User: The target is N-acetylmuramic acid 6-phosphate etherase from Escherichia coli: MWSPTNEKLHVRQVNIVKNATGCNAEQAEAALIACERNCKTAIVMVLKNLDAAEAKKRLDQHGGFIRQVLDKE

The starting binder is a nanobody, numbered sequentially along its chain: QVKLEESGGGLVQAGGSLRLSCAASGSTALLNSMGWFRQAPGKEREFVADIRFVRERTYYADSVKGRFTIYRDNYKNTVYLQMNSLKPEDTAVYYCNAKTLGSSEQYWGQGTQVTVSS

Computed backbone of the complex, before any changes:
């Protein structure tokens, strides 16, 4: 069921992923849907070319810190 | 949902060049990368080259750096592998590979044979 609050949150999430990665809105939305709308996971998915499960695993291994996942050498 | 068709393989003498093509069709809006793997008889399939669509970065196996160039057609979902200074060791079936955002599965082409004679 649509609501103004959910729409604003979804737009914010898409913009977060777009700004962090450089991908387009369709790509950001697909990543978010696949990872239950976790922005950190979606960012890792796009930038490291991983599926949602692997991206989440990498984040969990590094305490949820995106920078550490992205900075692995 | 994504179909990959390779072309451009064949027989070439050592030192020669070939260009492989891989055309993606179907549900291609979410493609995140395309690339190439190869498999020689009796060996495991190995990575050759990859091009990432977001931020457009390229990656190569050490064995092909400086000799192979991967690039993308700006107006088509087609990726090319320019192979120069070919060696007999490059003889293999070359497979196109693609990944999309939101999918755990990879897509593979049927393969194209490259044979380099000495």
């Amino acid at each position: 069921m649509w609501s103004p609050t959910n729409e604003k949150l979804h737009v914010r999430q898409v913009n977060i992923v777009k700004n962090a990665t450089g991908c387009n809105a369709e790509q950001a939305e697909a990543a978010l849907i696949a990872c239950e709308r976790n922005c950190k996971t979606a960012i890792v998915m796009v930038l490291k070319n991983l599926d949602a499960a692997e991206a989440k695993k990498r984040l969990d291994q590094h305490g949820g810190f995106i920078r550490q996942v992205l900075d692995k050498e | 949902q994504v179909k990959l068709e390779e072309s451009g393989g064949g027989l070439v003498q050592a030192g020669g060049s070939l260009r492989l093509s891989c055309a993606a069709s179907g549900s291609t809006a979410l493609l995140n990368s395309m690339g190439w793997f190869r498999q020689a008889p009796g060996k495991e399939r190995e990575f050759v080259a990859d091009i990432r669509f977001v931020r457009e970065r390229t990656y190569y196996a050490d064995s092909v750096k400086g000799r192979f160039t991967i690039y993308r057609d700006n107006y088509k979902n087609t990726v090319y592998l320019q192979m120069n200074s070919l060696k007999p060791e490059d003889t293999a079936v070359y497979y196109c590979n693609a990944k999309t955002l939101g999918s755990s599965e990879q897509y593979w082409g049927q393969g194209t044979q490259v044979t380099v004679s000495s």

Model: Every structure and effect on binding here is a computed prediction, plausible but not measured.

User: In the first trial, is it correct to say that L101->I outperforms the starting design?

Model: Correct, it is predicted to bind better, and I101 is carried forward. In CDR3, leucine rests against target Q27, M45 and V46, while isoleucine keeps Q27 and V46 and trades M45 for A31. Branching closer to the backbone may suit this helical surface better.

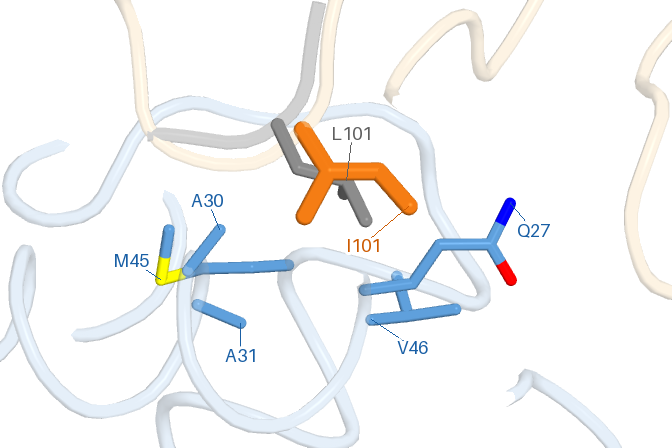
L101->I beside target Q27, A30, A31, M45 and V46, with the old side chain gray, the new one orange and target residues blue. The close-ups each come from a single predicted structure, whose polar contacts are dashed; only those that persist from model to model count as bonds in the text.

User: Is V54->G an upgrade on the best design so far?

Model: No, a predicted downgrade, so V54 stays. This CDR2 valine nestles against target T21, C23 and V46, whereas glycine only grazes T21 and G22. Backbone hydrogen bonds appear elsewhere, but binder S104 loses target D51. Removing valine's nonpolar bulk probably leaves the patch poorly filled.

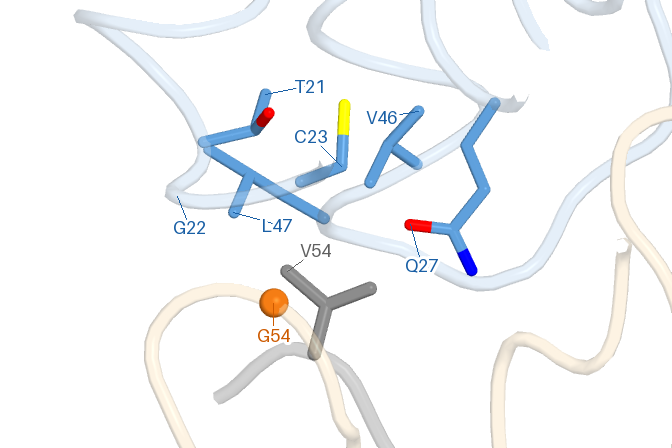
V54->G beside target T21, G22, C23 and V46.

User: Does the I101->Y variant still hold onto the target as well as before?

Model: No, it is predicted to hold on far less well, and I101 stays. Isoleucine lies against target Q27, A31 and V46, but the tyrosine variant cannot be placed reliably, so its contacts are unknown. The ring may be too large for the site.

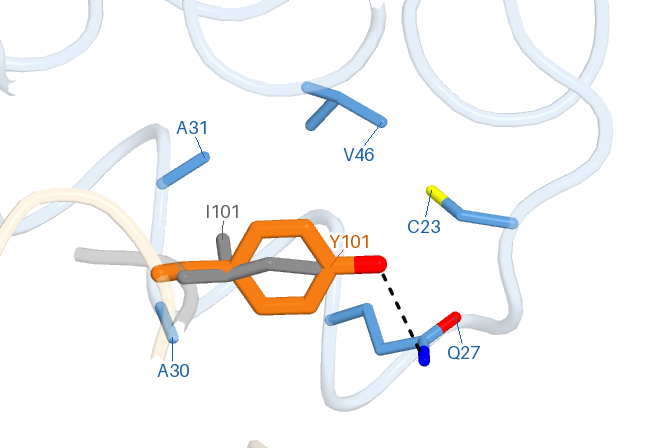
I101->Y beside target Q27, A30, A31 and V46.

User: Is K99->S an improvement over the best design so far?

Model: No, it is a predicted step backward, so K99 stays. Lysine and serine at this CDR3 position both just brush target N49, and the contacts do not explain the loss.

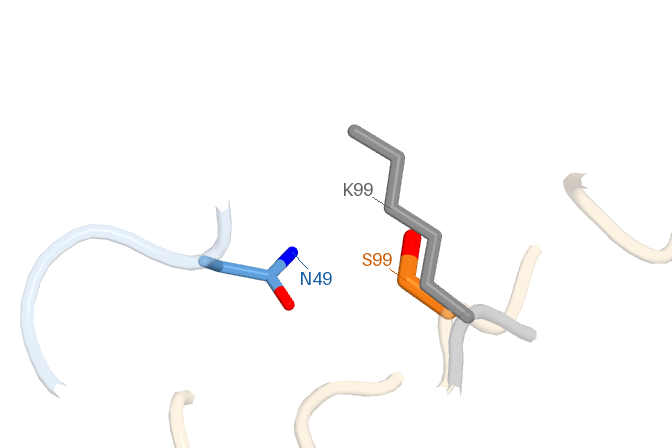
K99->S beside target N49.

User: Should I expect L30->I to leave binding intact, or change it?

Model: Expect it to leave binding about intact, and L30 is retained. In CDR1, leucine covers target E26, Q27 and A30, and isoleucine keeps E26 and A30. Its neighbours may make up the difference: binder A29 gains contact with target E26, and the backbones of binder A29 and L31 hydrogen-bond to target N24 and Q27, respectively.

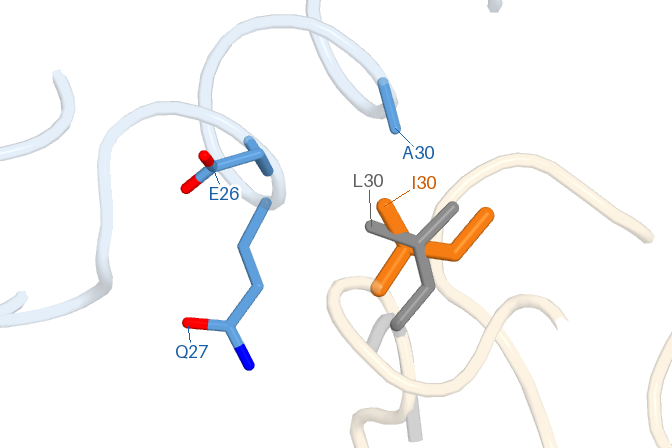
L30->I beside target E26, Q27 and A30.

User: How would you classify the effect of S33->L on affinity: enhancing, neutral or detrimental?

Model: Detrimental in the prediction, so S33 stays. This CDR1 serine hydrogen-bonds to target N49. Leucine can lean on N49 but has no polar group to offer its amide, which probably explains part of the loss. Binder I101 also loses contact with target V46.

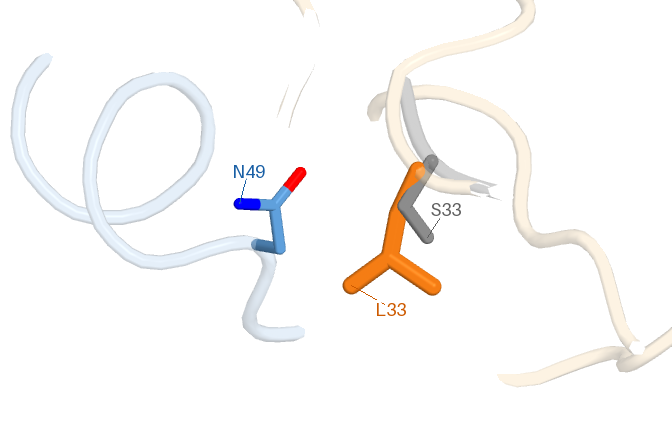
S33->L beside target N49.

User: Is it correct to say that A29->L outperforms the best design so far?

Model: No, it is predicted to underperform, and A29 stays. The CDR1 alanine skims target E26 and Q27, while leucine settles against E26. The backbone of binder L31 gains a hydrogen bond to target Q27, but binder S104 loses target D51. The added bulk may shift how the binder sits.

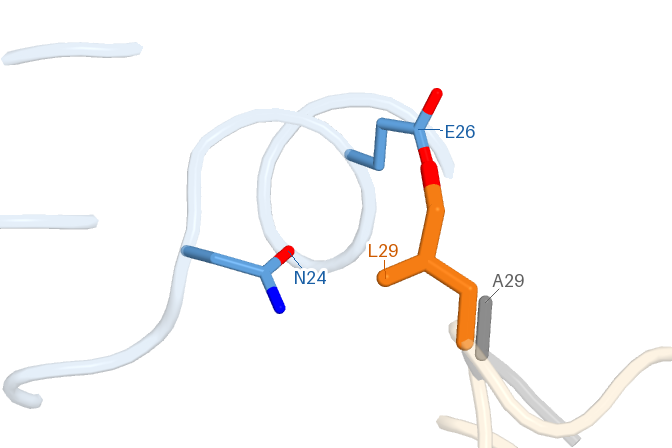
A29->L beside target N24 and E26.

User: Is Q106->D an upgrade?

Model: Yes, a predicted upgrade, and D106 joins I101 in the best design so far. Neither residue at this CDR3 position makes lasting contact with the target, so the contacts give no explanation. An effect of the negative charge on the loop's shape is one possibility.

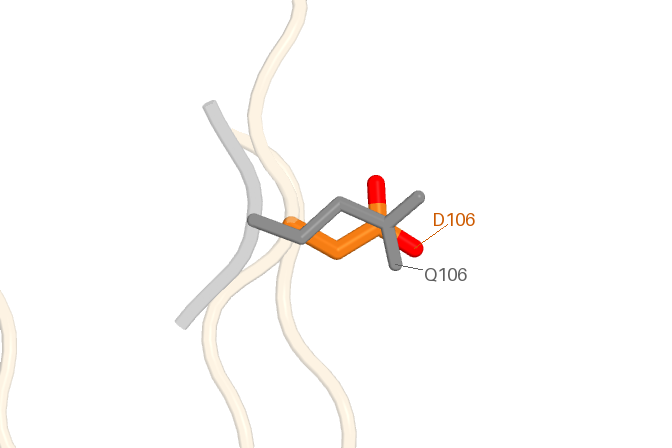
Q106->D, with no target residue near enough to draw.

User: Does the D50->N variant still hold onto the target as well as before?

Model: No, its predicted hold is weaker, so D50 stays. The CDR2 aspartate lightly touches target N49, and asparagine has no consistent target contact. Since the two are similar in size, the loss may come from removing the charge or altering hydrogen bonding.

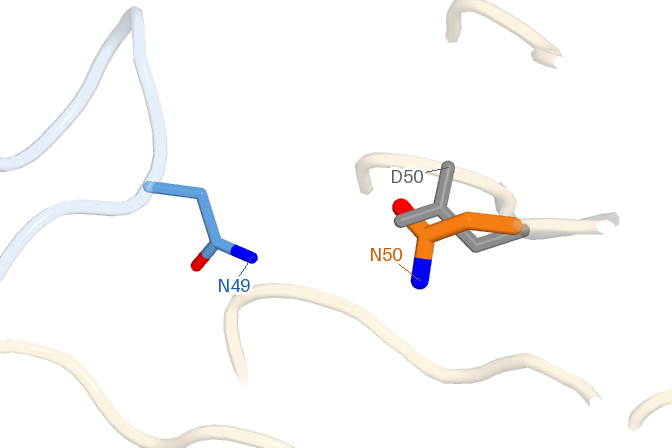
D50->N beside target N49.

User: With D106 now in place, is S33->L an improvement?

Model: No, it is again a predicted step backward, and S33 stays. The hydrogen bond to target N49 once more gives way to simple packing, and this time binder R52 also loses N49. The missing hydrogen bond is common to both trials, making it the likelier cause.

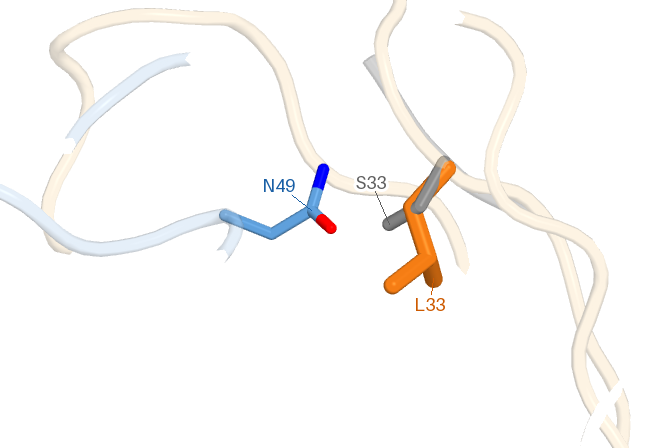
S33->L beside target N49.

User: Should I expect D50->T to leave binding intact, or change it?

Model: Expect a change for the worse, so D50 remains. Threonine loses aspartate's light touch on target N49, and binder R52 leaves N49 to hydrogen-bond with the backbone of target L47. Both replacements for D50 are uncharged, which suggests the carboxylate helps organize this part of the binder.

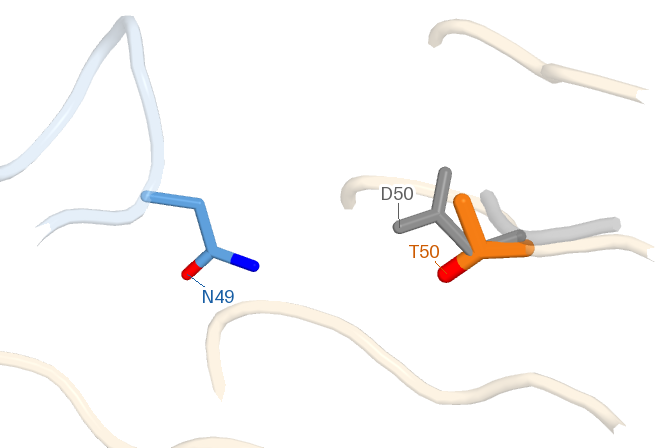
D50->T beside target N49.

User: Is Y59->H enhancing, neutral or detrimental for affinity?

Model: Detrimental, as modelled, and Y59 stays. This CDR2 tyrosine lies against target E73 and hydrogen-bonds to it, while histidine hardly reaches it, probably because it is shorter. A new hydrogen bond from binder R52 to the backbone of target K48 apparently does not compensate.

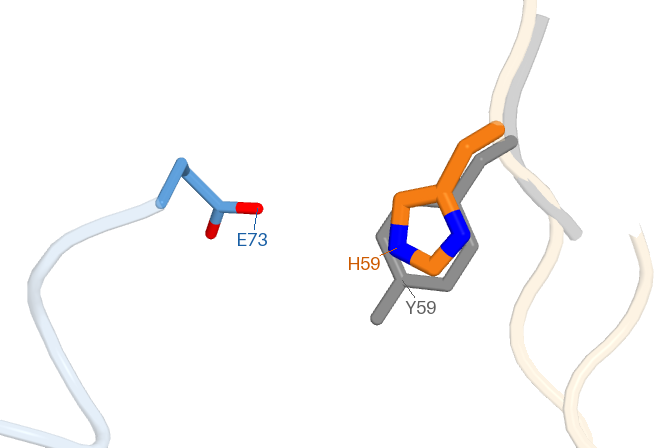
Y59->H beside target E73.

User: Is it correct to say that L30->M outperforms the best design so far?

Model: No, it is predicted to underperform, so L30 stays. Methionine keeps leucine's contacts with target E26 and Q27 but loses target A30. Leucine and isoleucine both reach that alanine and fare alike, so covering its small nonpolar side chain seems to matter.

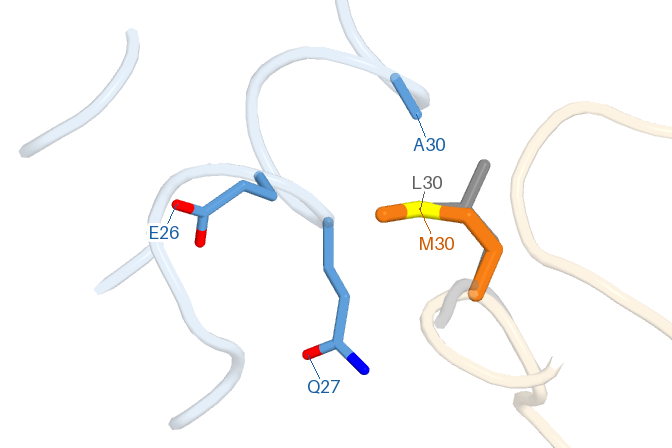
L30->M beside target E26, Q27 and A30.

User: Is S103->R an upgrade?

Model: Yes, a computed upgrade, and R103 is carried forward with I101 and D106. Serine and arginine at this CDR3 position both make only glancing contact with target D51, so the contacts do not account for the gain. Arginine's positive charge may attract that aspartate at a distance.

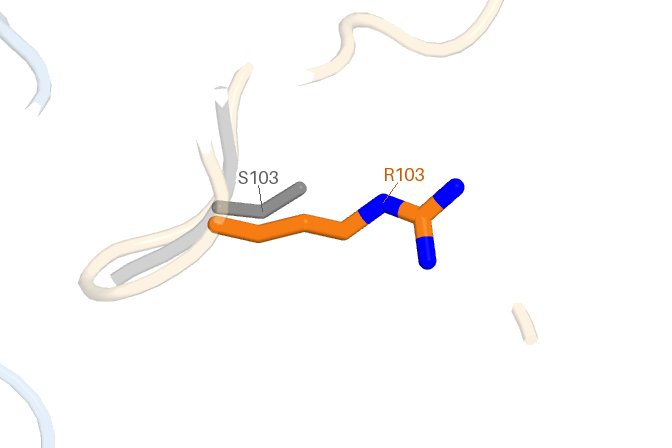
S103->R, with no target residue near enough to draw.

User: Does the N32->W variant still hold onto the target as well as before?

Model: No, its predicted hold is far weaker, and N32 stays. This CDR1 asparagine hydrogen-bonds to target N49 and the backbone of target V46. Tryptophan keeps the V46 bond but merely presses against N49, and binder S33, R52 and K99 all lose their contacts with N49. The large ring appears to break up this polar cluster, outweighing new contacts made by binder A29 and L31.

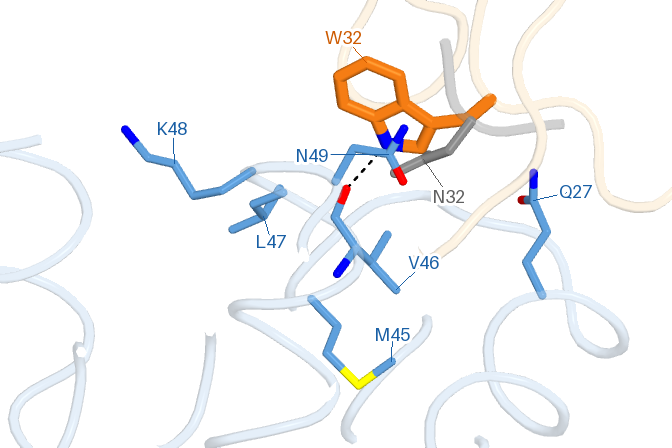
N32->W beside target Q27 and M45 through N49.

User: Is R52->S an improvement over the best design so far?

Model: No, it is a large predicted step backward, so R52 stays. The CDR2 arginine lies against target N49, whereas serine makes no stable target contact, and binder V54 also loses target C23. Serine is probably too short to help enclose N49, and the lost charge may matter too.

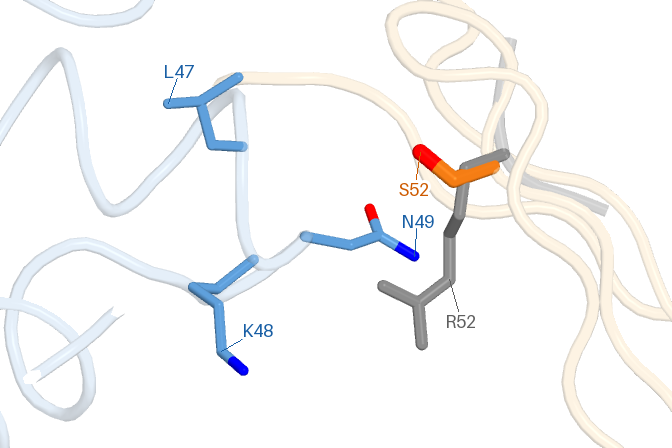
R52->S beside target L47, K48 and N49.

User: Should I expect T100->V to leave binding intact, or change it?

Model: Expect a change for the better, and V100 is carried forward. Neither residue at this CDR3 position consistently touches the target, so the contacts leave the gain unexplained. Swapping a hydroxyl for a methyl might steady the loop next to binder I101.

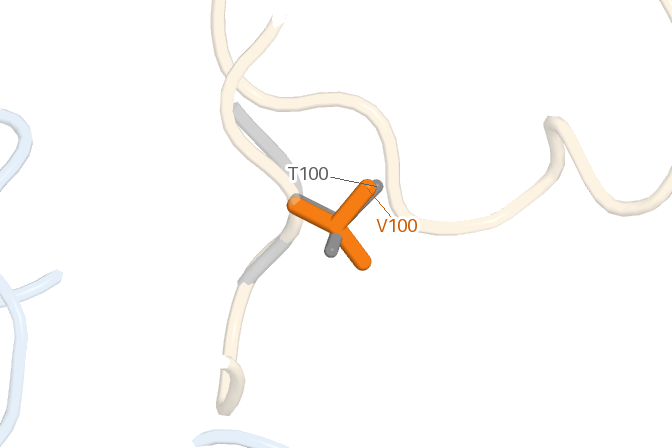
T100->V, with no target residue near enough to draw.

User: How would you classify I101->V: enhancing, neutral or detrimental?

Model: Detrimental to predicted affinity, so I101 stays. Both residues sit against target Q27, A30 and A31, and the variant even adds backbone hydrogen bonds from binder A29 and L31 to the target. Valine is one carbon smaller and presumably fills the same site less snugly.

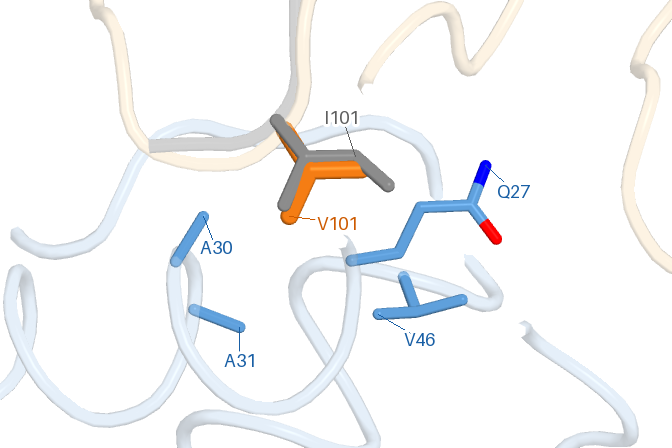
I101->V beside target Q27, A30, A31 and V46.

User: Which design is best overall, and what does this target want from a binder?

Model: The best design carries T100->V/L101->I/S103->R/Q106->D and is predicted to bind far better than the start, with a confidently modelled interface: QVKLEESGGGLVQAGGSLRLSCAASGSTALLNSMGWFRQAPGKEREFVADIRFVRERTYYADSVKGRFTIYRDNYKNTVYLQMNSLKPEDTAVYYCNAKVIGRSEDYWGQGTQVTVSS

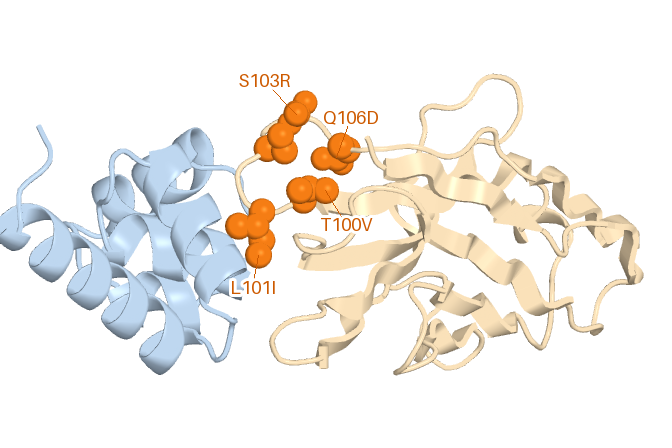
The whole final complex, with the target pale blue, the binder pale orange and side chains that differ from the start as orange spheres.

The predictions favor a polar cluster around target N49, with binder N32 and S33 supplying hydrogen bonds, the long side chains of R52 and K99 lying alongside, and D50 nearby. Binder R55 hydrogen-bonds to the backbone of target A20 and T21, and binder S104 meets target D51, though no trial mutates either. Tyrosine is favored over histidine at binder position 59, although its contact with target E73 is not among those of the final interface.

On the target's helices, the predictions favor branched nonpolar side chains: isoleucine at binder position 101 against target Q27, A30 and A31, leucine or isoleucine at 30 over target A30, and valine at 54 against target T21, C23 and V46. They also favor binder V100, R103 and D106, so CDR3 positions with little or no direct contact are worth varying.

They most disfavor large aromatic rings at binder positions 32 and 101 and cutting R52 down to serine. They also argue against leucine at 29 or 33, methionine at 30, shrinking V54, K99 or I101, and neutralizing D50. Extra hydrogen bonds elsewhere are a poor guide, since several variants gain them and still lose predicted affinity.